Q: How does a small helical binder cover a long, greasy surface that has charged side chains scattered along it? That is the problem posed by this site on an ArsR family transcriptional regulator.

The target sequence is: MANQQPRLDQVFAALADPTRRAIVMRLCAGEASVGELAEPFDMALPSFMKHIHVLELSGLVQSEKSGRVRTCRLSPEALVGAEDWFQHQRAIWEARLDRFEAYVMKLKQEKAAAKRPAKTTEKTTNKPSKRKGT

The starting minibinder, of 88 residues, is: HPSPQEVLNQLAGSILKYAKKFAKRVKKFIEILEELVEESGGDPELKEIVRVLSVLRDMLLEAVENEDFVGIVQIVSAVLEYMKEVLQ

A: It has to bury nonpolar surface while leaving the charges either water or a partner. The structures here are computed and each outcome comes from comparing predicted interfaces, so nothing is measured. Every variant mutates the binder and is judged against the parent sequence, meaning the best design so far.

Q: What happens with Gln5 to Phe together with Val73 to Trp?

A: Gln5, in the binder's first helix, touches target Cys28, and Val73, in its third, meets target Phe12 and Trp93. The pair leaves predicted affinity about the same. Phe5 adds target Met25, while Trp73 keeps Trp93 and trades Phe12 for target Trp85 and Gln89. The larger rings may simply redistribute contact.

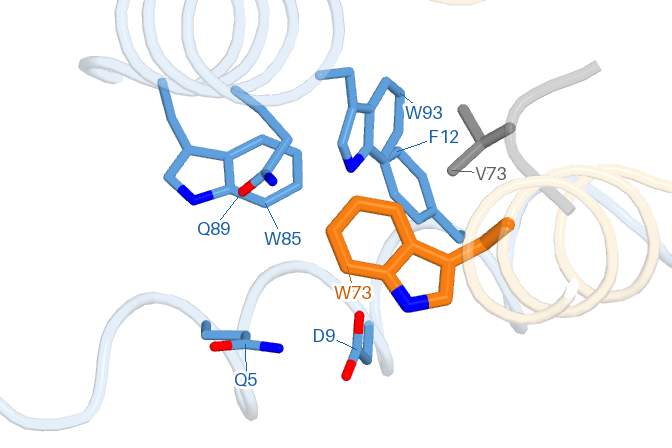
Val73 to Trp, with the old side chain gray, the new one orange, and target residues including Phe12, Trp85, Gln89 and Trp93 blue. These views use one predicted model apiece and draw its polar contacts as dashes; the text goes by what most predictions agree on, which may be fewer bonds.

Q: And Ser40 to Arg?

A: Ser40, at the end of the first helix, only grazes target Lys111. No real change is predicted. Arginine lies against that lysine, but both are positive, so repulsion may cancel the added packing.

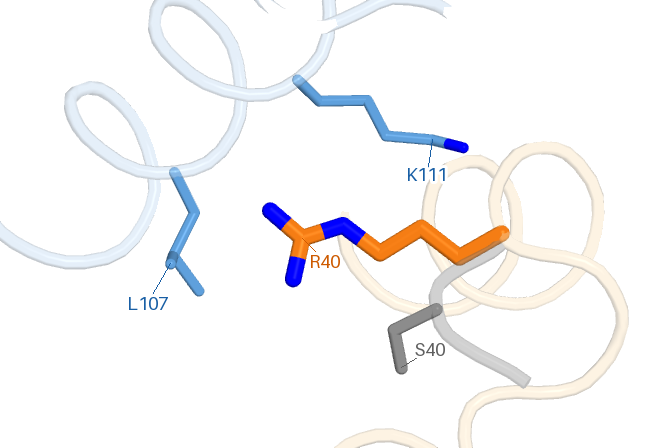
Ser40 to Arg beside target Leu107 and Lys111.

Q: What about Phe29 to Asp?

A: This first-helix ring rests against target Phe100 and Glu101. Affinity is expected to hold steady. Aspartate keeps both neighbors despite sharing the glutamate's charge, and binder Leu33 now reaches Phe100, perhaps making up for the missing ring.

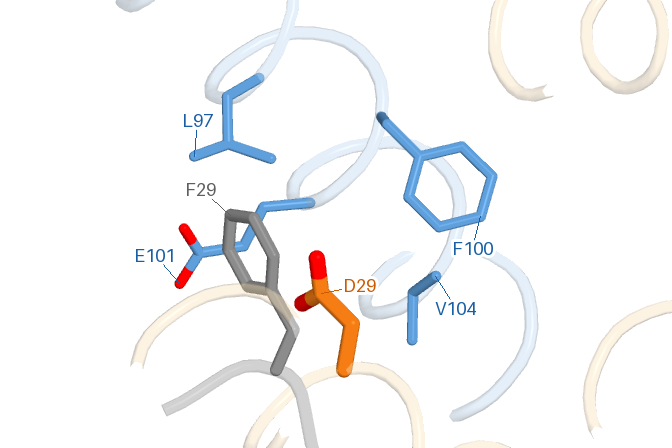
Phe29 to Asp among target Leu97, Phe100, Glu101 and Val104.

Q: How does Tyr18 to Trp fare?

A: Tyr18, midway along the first helix, sits among target Phe86, Arg90, Trp93 and Glu94, with a hydrogen bond to Glu94. The prediction is a tie. Tryptophan reproduces those contacts, bond included, so it seems to do the same job, although binder Lys21 and Arg25 lose their salt bridges to Glu94.

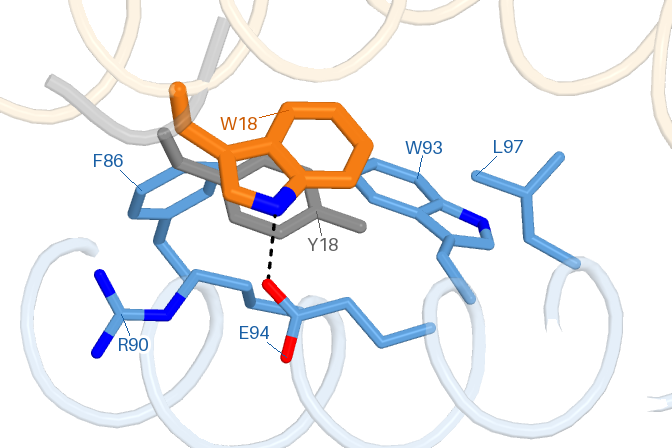
Tyr18 to Trp with target Phe86, Arg90, Trp93 and Glu94.

Q: What does Ser14 to Tyr do?

A: Ser14, one turn earlier, touches target Phe86. Predicted affinity hardly moves. Tyrosine adds target Glu83, but contacts lapse elsewhere, including binder Val70 with target Ala16, which may offset the addition.

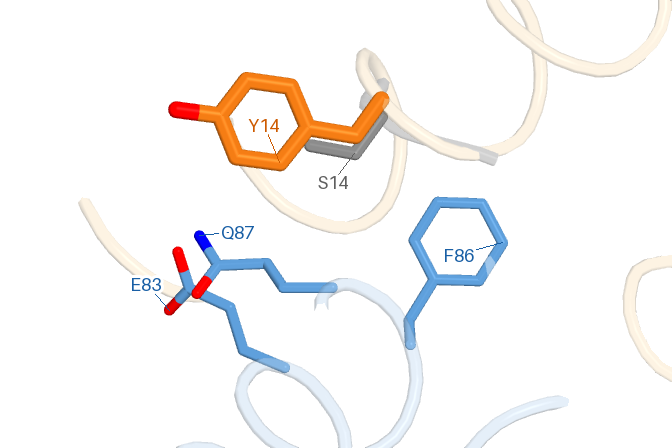
Ser14 to Tyr near target Glu83, Phe86 and Gln87, with the old binder laid onto the new pose.

Q: And Leu11 to Asn?

A: Leu11, also in the first helix, lies against target Ala82, Glu83 and Phe86. Neither a gain nor a loss is predicted. Asparagine instead hydrogen bonds to the backbone of target Cys28, and its binder neighbors change partners too. This end of the helix seems able to settle in another arrangement.

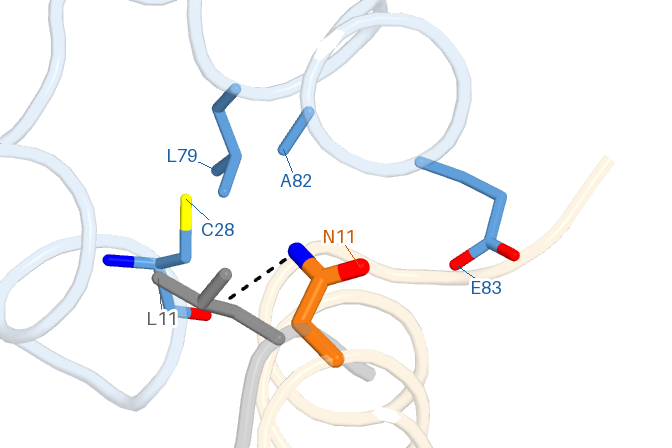
Leu11 to Asn with target Cys28, Leu79, Ala82 and Glu83, the old binder superimposed on the new pose.

Q: What about combining Gln5 to Met with Lys21 to Arg?

A: On the first helix, Gln5 touches target Cys28 and Lys21 forms a salt bridge with target Glu94. The variant is predicted to match the parent sequence. Methionine adds target Met25, while the new arginine lacks the bridge and sits near the positive target Arg90. The effects could cancel, or both could be small.

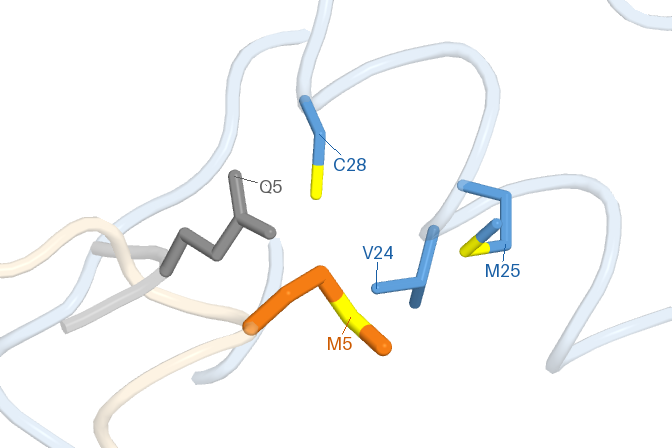
Gln5 to Met beside target Val24, Met25 and Cys28.

Q: What comes of Tyr18 to Lys?

A: The tyrosine contacts target Phe86, Arg90 and Trp93 and hydrogen bonds to Glu94. Expected affinity stays level. Lysine runs along the same residues and forms a salt bridge with Glu94, while binder Lys21 loses its own. A nonpolar body carrying a hydrogen bond donor may be enough here, since tyrosine, tryptophan and lysine all offer that.

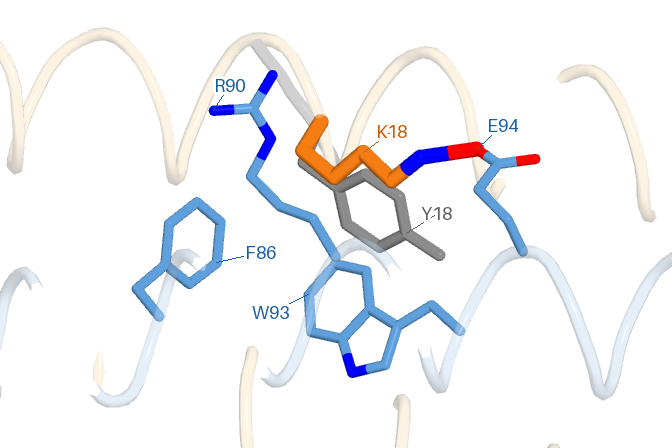
Tyr18 to Lys among target Phe86, Arg90, Trp93 and Glu94, with the old binder overlaid on the new pose.

Q: How about Val70 to Leu?

A: Val70, early in the third helix, touches target Phe12 and Ala16. This is a predicted gain, and the variant becomes the parent sequence. Leucine contacts target Asp9, Phe12 and Ala13. Nearby, binder Phe69 settles against target Leu15 and Ala16, and binder Glu67 forms a salt bridge with target Arg21. The longer side chain probably helps seat this whole stretch, even though binder Lys21 loses its bridge to target Glu94.

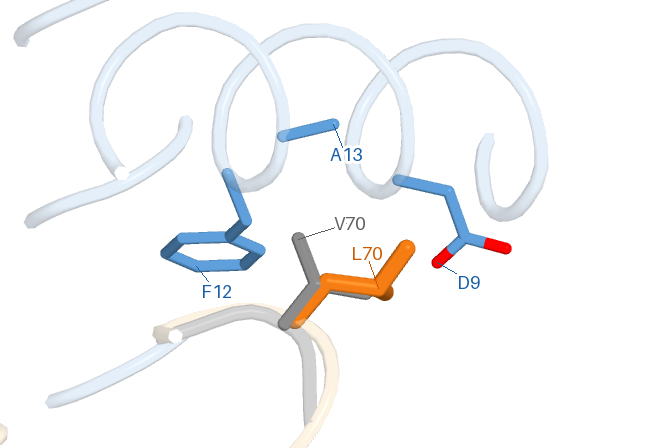
Val70 to Leu with target Asp9, Phe12 and Ala13, the old binder laid onto the new pose.

Q: What does Phe29 to Leu do?

A: The ring still rests on target Phe100 and Glu101. Predicted affinity is essentially unchanged. Leucine keeps both and adds target Val104. Together with the aspartate result, this suggests that the position does not need a ring.

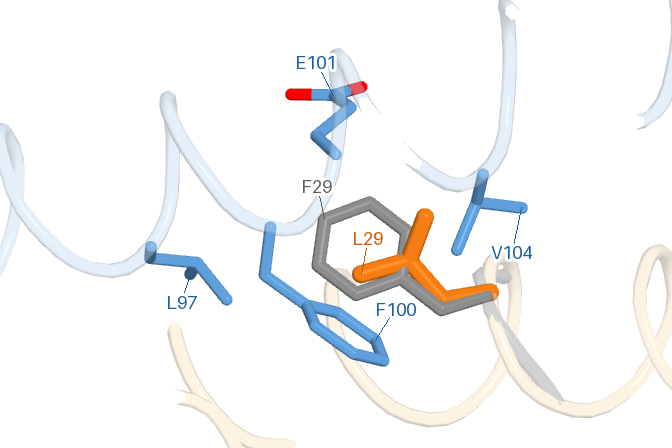
Phe29 to Leu near target Leu97, Phe100, Glu101 and Val104.

Q: And Ser14 to Gly?

A: Serine leans on target Phe86. The mutation is expected to enhance affinity, and it is carried forward. Glycine only brushes Phe86 and nothing new forms, so the contacts do not explain the result. Glycine usually destabilizes a helix, which makes this a poor basis for a general rule.

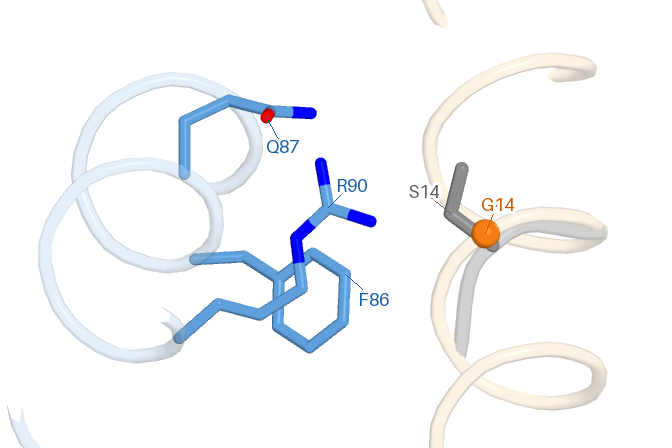
Ser14 to Gly beside target Phe86, Gln87 and Arg90.

Q: What happens with Phe69 to Val?

A: Phe69, in the third helix, spans target Phe12, Leu15, Ala16 and Arg21. The predicted loss is large, so phenylalanine stays. Valine reaches only Phe12, and binder Leu70 loses target Asp9. A short, branched side chain probably cannot cover the mostly nonpolar patch that the ring fills.

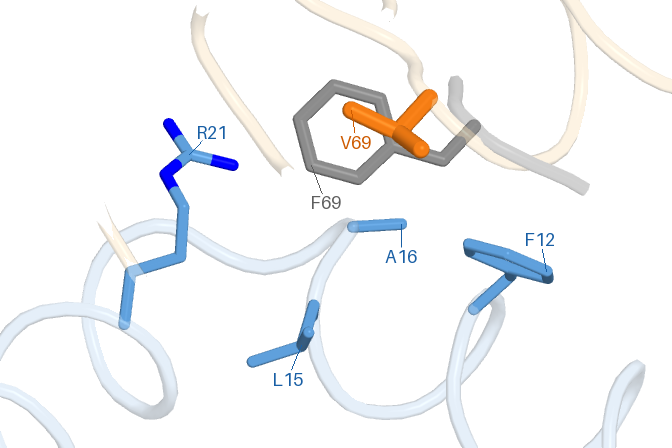
Phe69 to Val among target Phe12, Leu15, Ala16 and Arg21.

Q: What about Ala12 to Thr along with Leu80 to Asp?

A: Ala12, in the first helix, has no consistent partner. Leu80, in the third, lies against target Trp93, Arg96 and Leu97, with a backbone hydrogen bond to Arg96. Together the mutations bring a predicted gain, and both enter the parent sequence. Thr12 just grazes target Arg21. Asp80 gives up Leu97, keeps Trp93 and forms a salt bridge with Arg96, which binder Glu81 no longer does. Binder Met83 also gains contact with Arg96. The new charge pair is a plausible cause, but neither mutation appears alone, so the credit cannot be assigned.

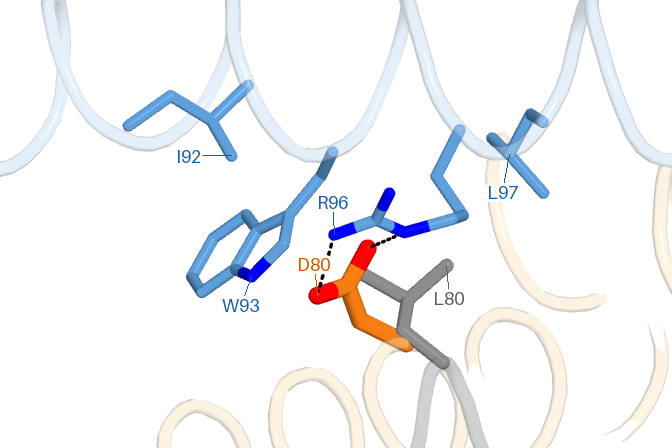
Leu80 to Asp with target Ile92, Trp93, Arg96 and Leu97.

Q: How does Val76 to Trp fare?

A: Val76, in the third helix, touches target Trp93. No clear shift in affinity is expected. Tryptophan also reaches target Phe86 and Arg90, but binder Tyr18 loses its hold on target Trp93 and Glu94. The two binder rings may be competing for one space.

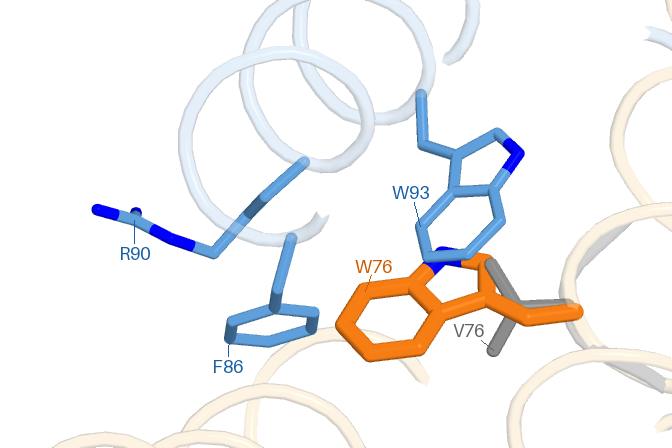
Val76 to Trp near target Phe86, Arg90 and Trp93.

Q: And Val86 to Tyr?

A: Val86, late in the third helix, meets target Phe100 and Tyr103. The prediction comes out even. Tyrosine keeps the same partners, and binder Leu87 adds contact with target Arg96 and a backbone hydrogen bond to target Arg99. Valine apparently covers these rings well enough.

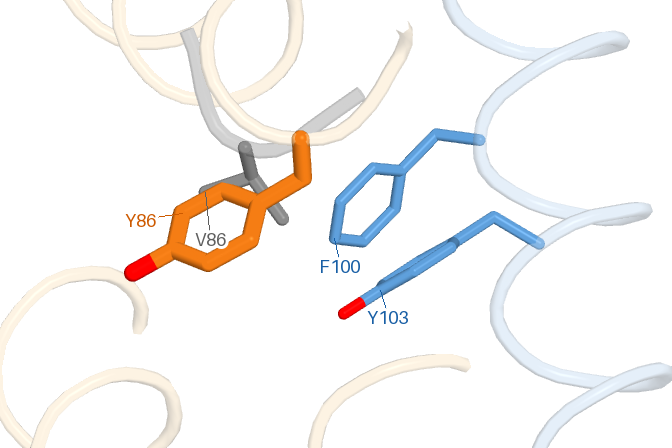
Val86 to Tyr beside target Phe100 and Tyr103.

Q: What does Met83 to Ile do?

A: Met83, a turn earlier, contacts target Arg96, Leu97 and Phe100. Computed affinity remains about where it is. Isoleucine loses Leu97, while binder Leu33 picks up Phe100, so the nonpolar coverage may be similar overall.

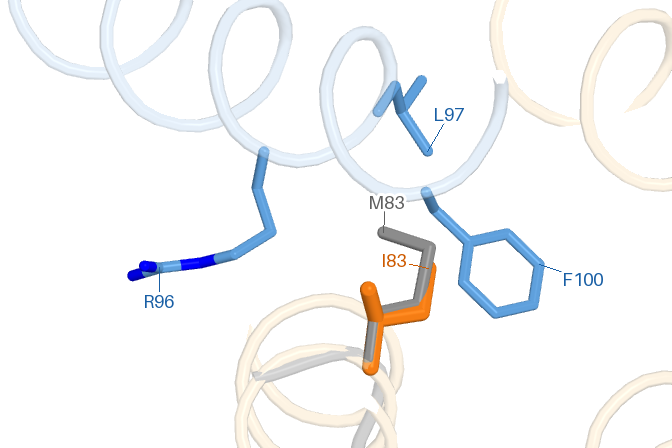
Met83 to Ile with target Arg96, Leu97 and Phe100.

Q: What about Thr12 to Ile with Phe29 to Tyr?

A: Thr12 skims target Arg21, and Phe29 now rests on target Leu97, Phe100 and Glu101. The pair is predicted to be neutral and is not kept. Ile12 makes fuller contact with Arg21, while Tyr29 hydrogen bonds to Glu101 but loses Leu97. That bond may do little more than replace one to water.

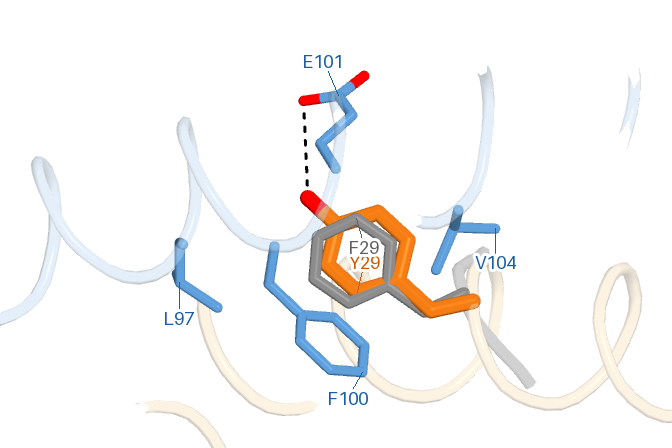
Phe29 to Tyr among target Leu97, Phe100, Glu101 and Val104.

Q: Which design is best overall?

A: It is the one carrying Val70 to Leu, Ser14 to Gly, Ala12 to Thr and Leu80 to Asp. It shows a large predicted gain over the start, and its interface is modelled with confidence.

Its sequence is: HPSPQEVLNQLTGGILKYAKKFAKRVKKFIEILEELVEESGGDPELKEIVRVLSVLRDMLLEAVENEDFLGIVQIVSAVDEYMKEVLQ

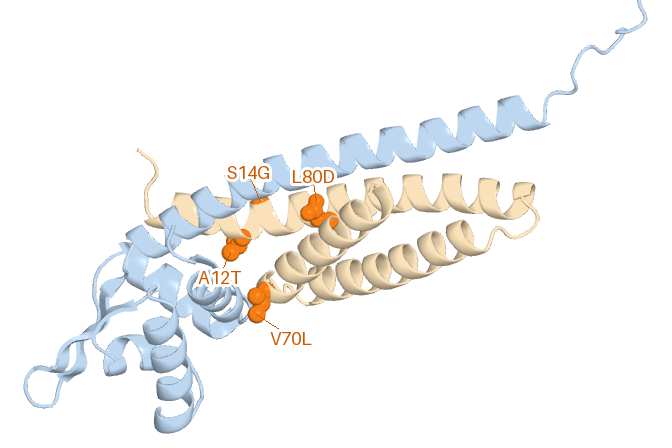
The final complex, with the target pale blue, the binder pale orange and the side chains that differ from the start as orange spheres.

Q: So what does this target want from a binder?

A: The predictions favor a long nonpolar face built mainly from the first and third helices. The clearest preference is at the target patch around Phe12, Leu15 and Ala16, which suits a large ring at binder position 69 and leucine over valine at 70. Binder Leu8, Leu11 and Ile15 cover neighboring surface, and Phe22, Ile32, Leu36, Met83 and Leu87 follow the target helix from Leu97 to Lys111, though most of these are judged from contacts alone.

The favored design also pairs charges: binder Glu67 with target Arg21, binder Arg25 with target Glu94, Asp98 and Glu101, and binder Asp80, supported only alongside Thr12, with target Arg96. Glycine is preferred at binder position 14, position 18 accepts several side chains that both pack and bond to target Glu94, and position 29 is tolerant.

Above all, the predictions argue against shrinking binder Phe69 to something like valine, which is expected to reduce affinity sharply. They also show no reward for placing arginine beside the target's positive charges, or for adding bulk that merely trades one contact for another.